The binder covers a patch of short strands and loops on a bacterial DUF2190 domain-containing protein. The surface is rich in acidic side chains, with small polar and aliphatic residues among them. The binder is an antibody Fv, and its heavy chain (HC) and light chain (LC) are each numbered sequentially rather than by an antibody convention. All structures and binding effects described here come from calculation, not from experiment.

Target sequence: MTALTEDKQIELQDGVEKAFPVAASQKIFGGALACVNAAGYALEGSDTAALIFQGIAMNQKDNSSGANGDLDVVIRRKGLVKVILDTAITQANVGDKVYLVDDQTVDVVGETTNDILCGVIVGYIDSTHAWIDIEPAVNQAS

Starting design: VH: EVQLQQSGAEVVRSGASVKLSCTASGFSISNYYMHWVKQRPEKGLEWIGWIFGETEIIYVPKFQGKATMTADTSSNTAYLQLSSLTSEDTAVYYCNARLGLFGGKAEYWGQGTLVTVSA VL: DIVMTQSQKFMSTSVGDRVSITCKASQNIRYKLAWYQQKPGQSPKLMIYSADKRYTGVPDRFTGSGSGTDFTLTISNMQSEDLADYFCQQAFNYPWTFGAGTKLELK

Each mutant is built on the working design, the best one so far, and is compared with it.

## HC L99K/LC K32R

HC L99, in CDR-H3, only grazes target D86, T87, A88 and E111, while LC K32, in CDR-L1, forms a salt bridge with target D102. The binder with both replacements is predicted to bind far more avidly than the starting design, and it becomes the working design.

HC K99 packs against target T87, makes a backbone hydrogen bond with A88 and forms a salt bridge with E111. LC R32 pairs with target D86, and HC K105 gains a salt bridge to E111, although some contacts of HC W50, L101 and F102 are lost. Added positive charge plausibly suits this acidic surface, but the credit cannot be divided between the replacements.

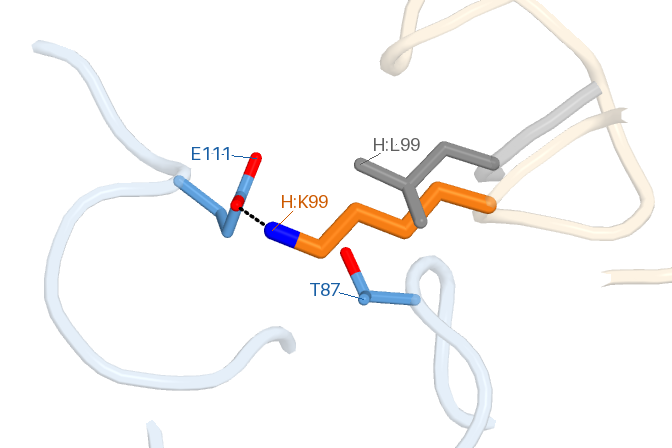
HC L99K beside target T87 and E111, with the old side chain in gray, the new one in orange and target residues in blue. Here and below, any dashes link polar atoms that lie close in one sampled model; the discussion ignores those that don't recur across predictions.

## HC R98K

HC R98, at the base of CDR-H3, has no lasting contact with the target. Should the binder carry a lysine here, its predicted affinity holds about steady, and the working design is unchanged. The lysine also stays clear of the target, so a swap that preserves charge probably alters little at the interface.

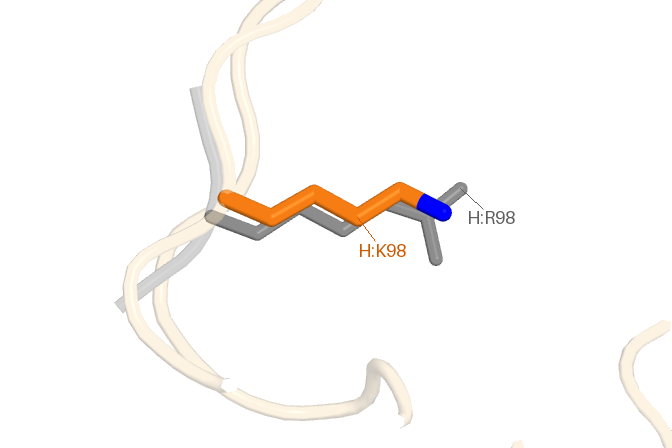
HC R98K, with no target residue near enough to be drawn.

## HC F52L/LC R30Y

HC F52, in CDR-H2, rests against target A88 and S127, and LC R30, in CDR-L1, forms salt bridges with target E44 and D103. This mutant shows a large loss of predicted affinity and is set aside.

The modelled complex has no reliable arrangement, so new contacts cannot be described. A smaller packing surface and the removal of a charge that pairs with acidic residues could each contribute.

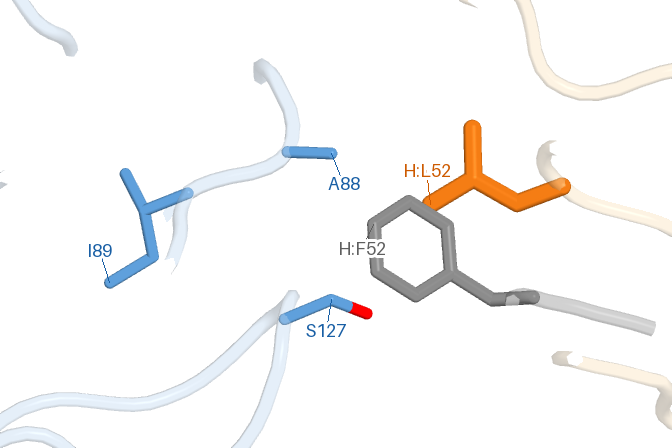
HC F52L near target A88, I89 and S127.

## HC E56R

HC E56, in CDR-H2, hydrogen bonds to the backbone and side chain of target S127, while lying close to the like charge of D126. With arginine in its place, predicted binding goes down sharply, and the glutamate stays.

No dependable binding pose emerges. Charge alone would suggest that arginine suits D126, but it cannot accept hydrogen bonds as a carboxylate does. The fit to S127 may matter more than the nearby repulsion.

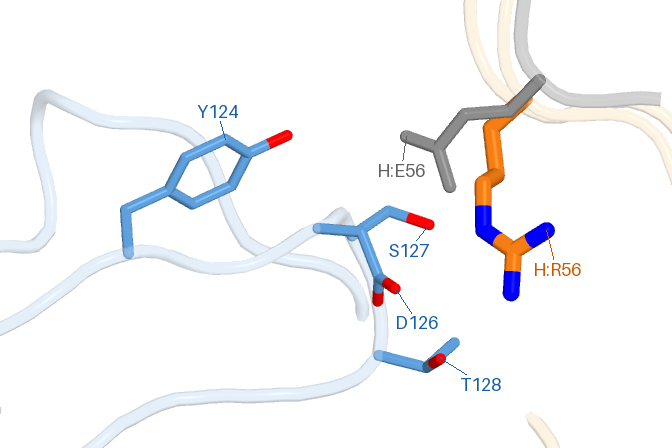
HC E56R beside target Y124, D126, S127 and T128.

## HC N31S/LC R32L

HC N31, in CDR-H1, makes no persistent target contact, whereas LC R32 forms a salt bridge with target D86. The double mutant is expected to bind much less avidly than the working design and is not kept.

Neither new residue engages the target. HC K99 loses its backbone bond to target A88, while HC L101 and F102 regain backbone bonds to D86. The missing salt bridge is the likelier cause, although the two replacements are not separated here.

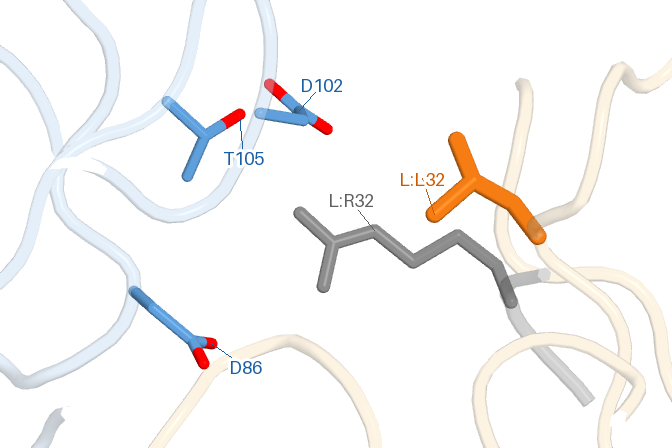
LC R32L near target D86, D102 and T105.

## HC G100N

HC G100, in CDR-H3, lightly brushes target D86, T87 and A88. If asparagine takes its place, the computed affinity stays about level, and the working design keeps its glycine.

The asparagine packs against target D86 and hydrogen bonds to it, and HC L101 and F102 also gain contacts there. However, HC K99 lets go of T87 and A88, and HC K105 stops packing against D86. The gains and losses appear to cancel.

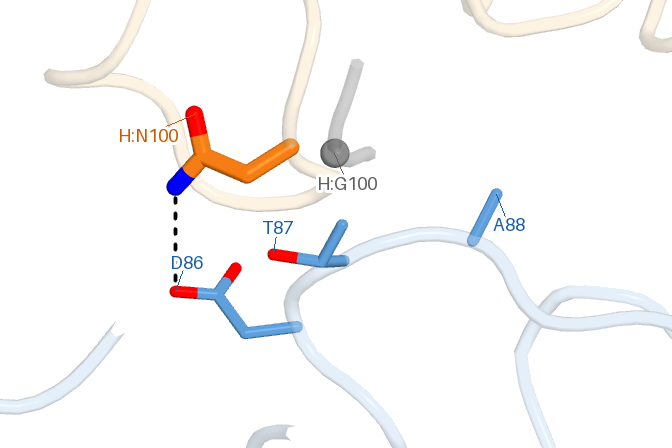
HC G100N beside target D86, T87 and A88.

## HC F52L

HC F52, which packs against target A88 and S127, is now replaced by leucine on its own. The result is a clear loss of predicted affinity, so the phenylalanine is retained.

Leucine keeps the contact with A88 but not with S127, and HC Y33 also loses its hold on that serine. Contacts gained by HC L101 and F102 do not compensate. The broad ring probably covers this site better. The loss is smaller than for HC F52L/LC R30Y, which suggests that replacing LC R30 carries its own cost.

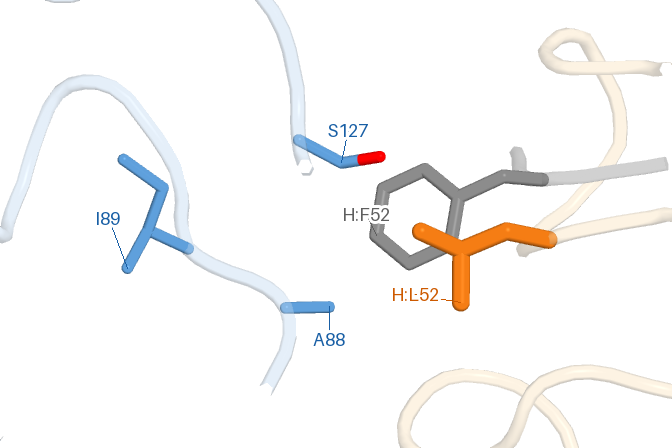
HC F52L with target A88, I89 and S127.

## LC R32Y

Tyrosine replaces LC R32, the salt-bridge partner of target D86. Modelled binding falls steeply, and the arginine remains.

The tyrosine hydrogen bonds to target D102 but offers no charge. HC W50, L101 and F102 recover contacts, while HC K99 again loses its backbone bond to A88. Together with the earlier leucine mutant, this suggests that the acidic residues facing LC position 32 favor a cation, for which a neutral hydrogen bond is a poor substitute.

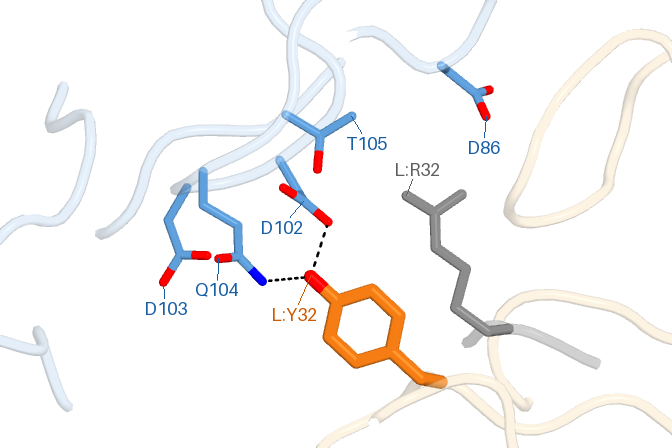
LC R32Y among target D86, D102, D103, Q104 and T105.

## HC Y33L

HC Y33, in CDR-H1, packs against target A88 and S127 and hydrogen bonds to the serine's backbone and side chain. The binder with leucine here is predicted to bind more avidly, and it becomes the working design.

Leucine retains only the packing against A88. HC K105 gains packing against target T87 and loses a hydrogen bond to the backbone of E111. These contacts do not readily explain the improvement, though they do imply that the tyrosine's bonds to S127 are dispensable.

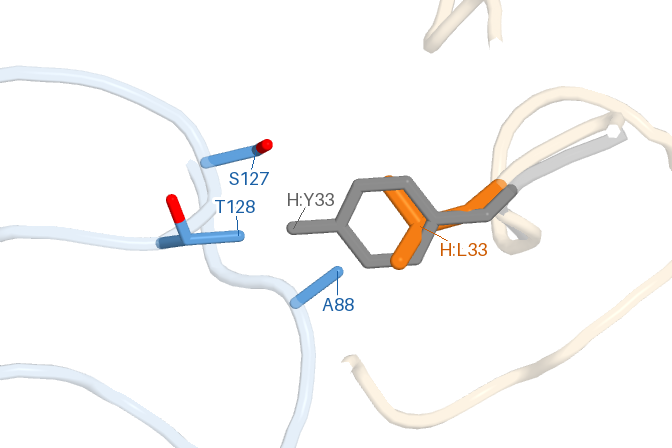
HC Y33L near target A88, S127 and T128.

## HC E56D

HC E56 packs against target D126 and S127 and hydrogen bonds to the latter. Should it be shortened to aspartate, the predicted affinity falls, and the replacement is not adopted.

Aspartate keeps the bonds to S127 and the like charge near D126, but no longer packs against D126. Despite some new hydrogen bonds elsewhere, HC K99 loses its bond to A88, and HC K105 loses its T87 packing and E111 salt bridge. The shorter side chain may hold S127 only by shifting the binder, so length seems to matter as well as chemistry.

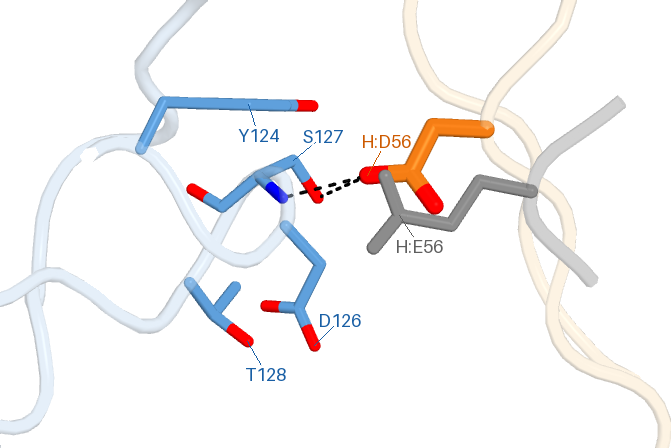
HC E56D with target Y124, D126, S127 and T128.

## HC E56N/K105L

HC E56 bonds to target S127, while HC K105, in CDR-H3, forms salt bridges with target D86, D107 and E111 and packs against T87. This pair of replacements brings a large predicted loss of affinity and is discarded.

The binder has no well-defined placement in the model. Leucine cannot balance a cluster of carboxylates, and asparagine lacks the reach and charge of glutamate. Either could be responsible.

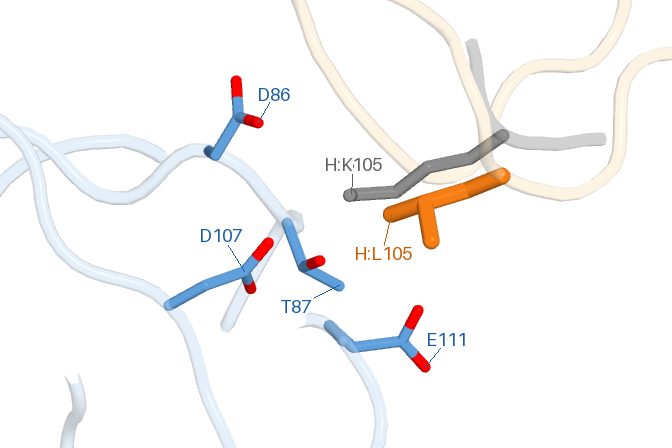
HC K105L beside target D86, T87, D107 and E111.

## LC Y94K

LC Y94, in CDR-L3, does not consistently touch the target. With lysine here, predicted binding stays roughly where it is, and the working design stands. The lysine finds no partner either, suggesting that extra positive charge is of little use unless it reaches an acidic residue.

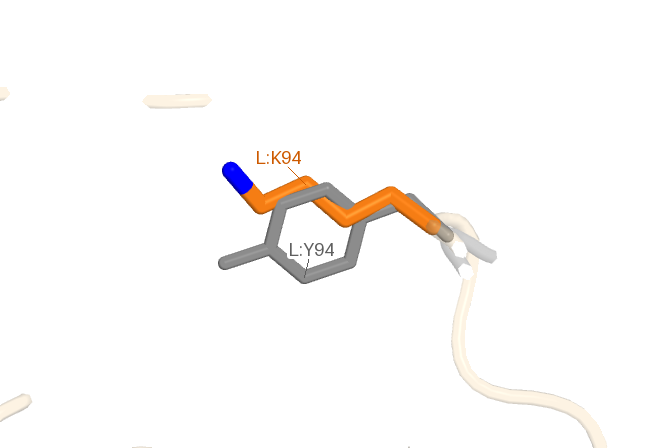
LC Y94K, with no target residue close enough to appear.

## HC F102Y/LC Y94K

HC F102, in CDR-H3, packs against target I84 and D86, and LC Y94 lies outside the interface. The mutant is expected to bind about as avidly as the working design, which it does not displace.

HC Y102 packs against D86 but not I84, and LC K94 again makes no contact. Since LC Y94K alone is neutral, the added hydroxyl appears to be tolerated without benefit.

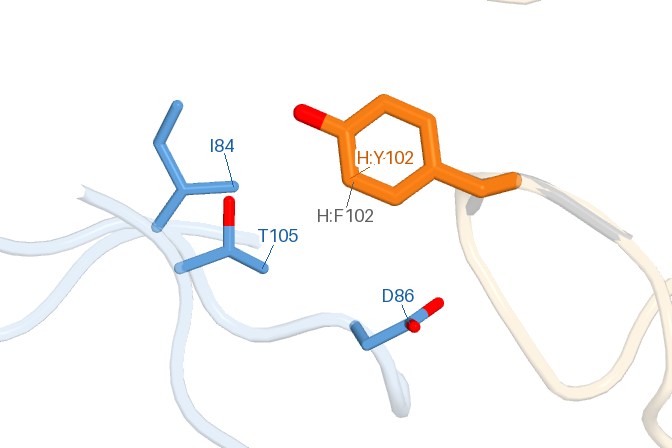
HC F102Y near target I84, D86 and T105.

## LC Y31R/R32L

In the current working design, LC Y31 packs against target D102 and hydrogen bonds to it, and LC R32 forms a salt bridge with the same aspartate. Should the binder carry both replacements, its computed affinity drops, so neither is carried forward.

Neither new side chain holds the target, although HC L101 and F102 gain backbone bonds to D86. Moving the arginine one position along thus leaves D102 without these partners. The result fits a preference for a cation at LC position 32, but losing the tyrosine may also contribute.

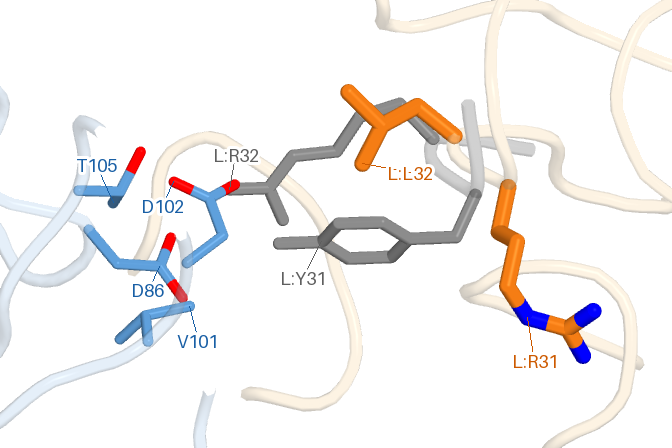
LC Y31R/R32L near target D86, V101, D102 and T105.

## HC R98K/F102Y

HC R98 stands apart from the target, while HC F102 lies against target I84 and D86. The combined replacements give near parity in predicted affinity, and the working design is kept.

HC K98 makes no contact, HC Y102 packs against I84 rather than D86, and HC K105 loses its packing against E111. Either aromatic ring seems adequate at HC position 102.

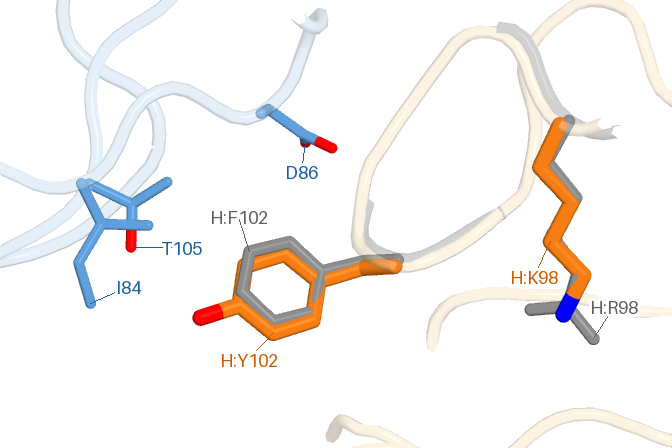
HC R98K/F102Y, with target I84, D86 and T105 drawn.

## What the target favors

The best design carries HC Y33L/L99K and LC K32R. It is predicted to bind far better than the starting design, and its interface is modelled with moderate confidence.

Final design: VH: EVQLQQSGAEVVRSGASVKLSCTASGFSISNYLMHWVKQRPEKGLEWIGWIFGETEIIYVPKFQGKATMTADTSSNTAYLQLSSLTSEDTAVYYCNARKGLFGGKAEYWGQGTLVTVSA VL: DIVMTQSQKFMSTSVGDRVSITCKASQNIRYRLAWYQQKPGQSPKLMIYSADKRYTGVPDRFTGSGSGTDFTLTISNMQSEDLADYFCQQAFNYPWTFGAGTKLELK

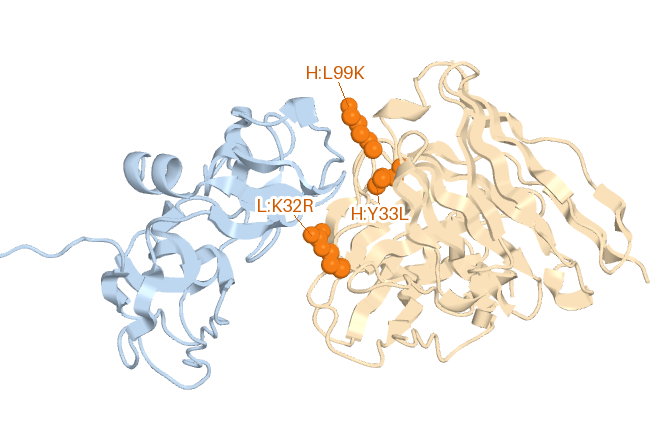
The whole final complex, with the target in pale blue, the binder in pale orange and side chains that differ from the start as orange spheres.

The predictions favor cations placed directly against the target's acidic residues. HC K105 meets D86, D107 and E111, LC R30 meets E44 and D103, and LC R32 meets D102 or D86, with LC Y31 also holding D102. Lysine at HC position 99 belongs to the favored combination, although it is never tested alone and retains only its backbone bond to A88 in the final model.

Around target A88 and S127, the predictions prefer leucine to tyrosine at HC position 33, phenylalanine to leucine at HC 52, and glutamate at HC 56 despite the neighboring D126. Either phenylalanine or tyrosine serves at HC 102, beside target I84 and D86. The changes to avoid are neutralizing the contacting cations, shrinking HC F52, and shortening HC E56 or reversing its charge. The replacements tried at HC 98, HC 100 and LC 94 offer no predicted advantage.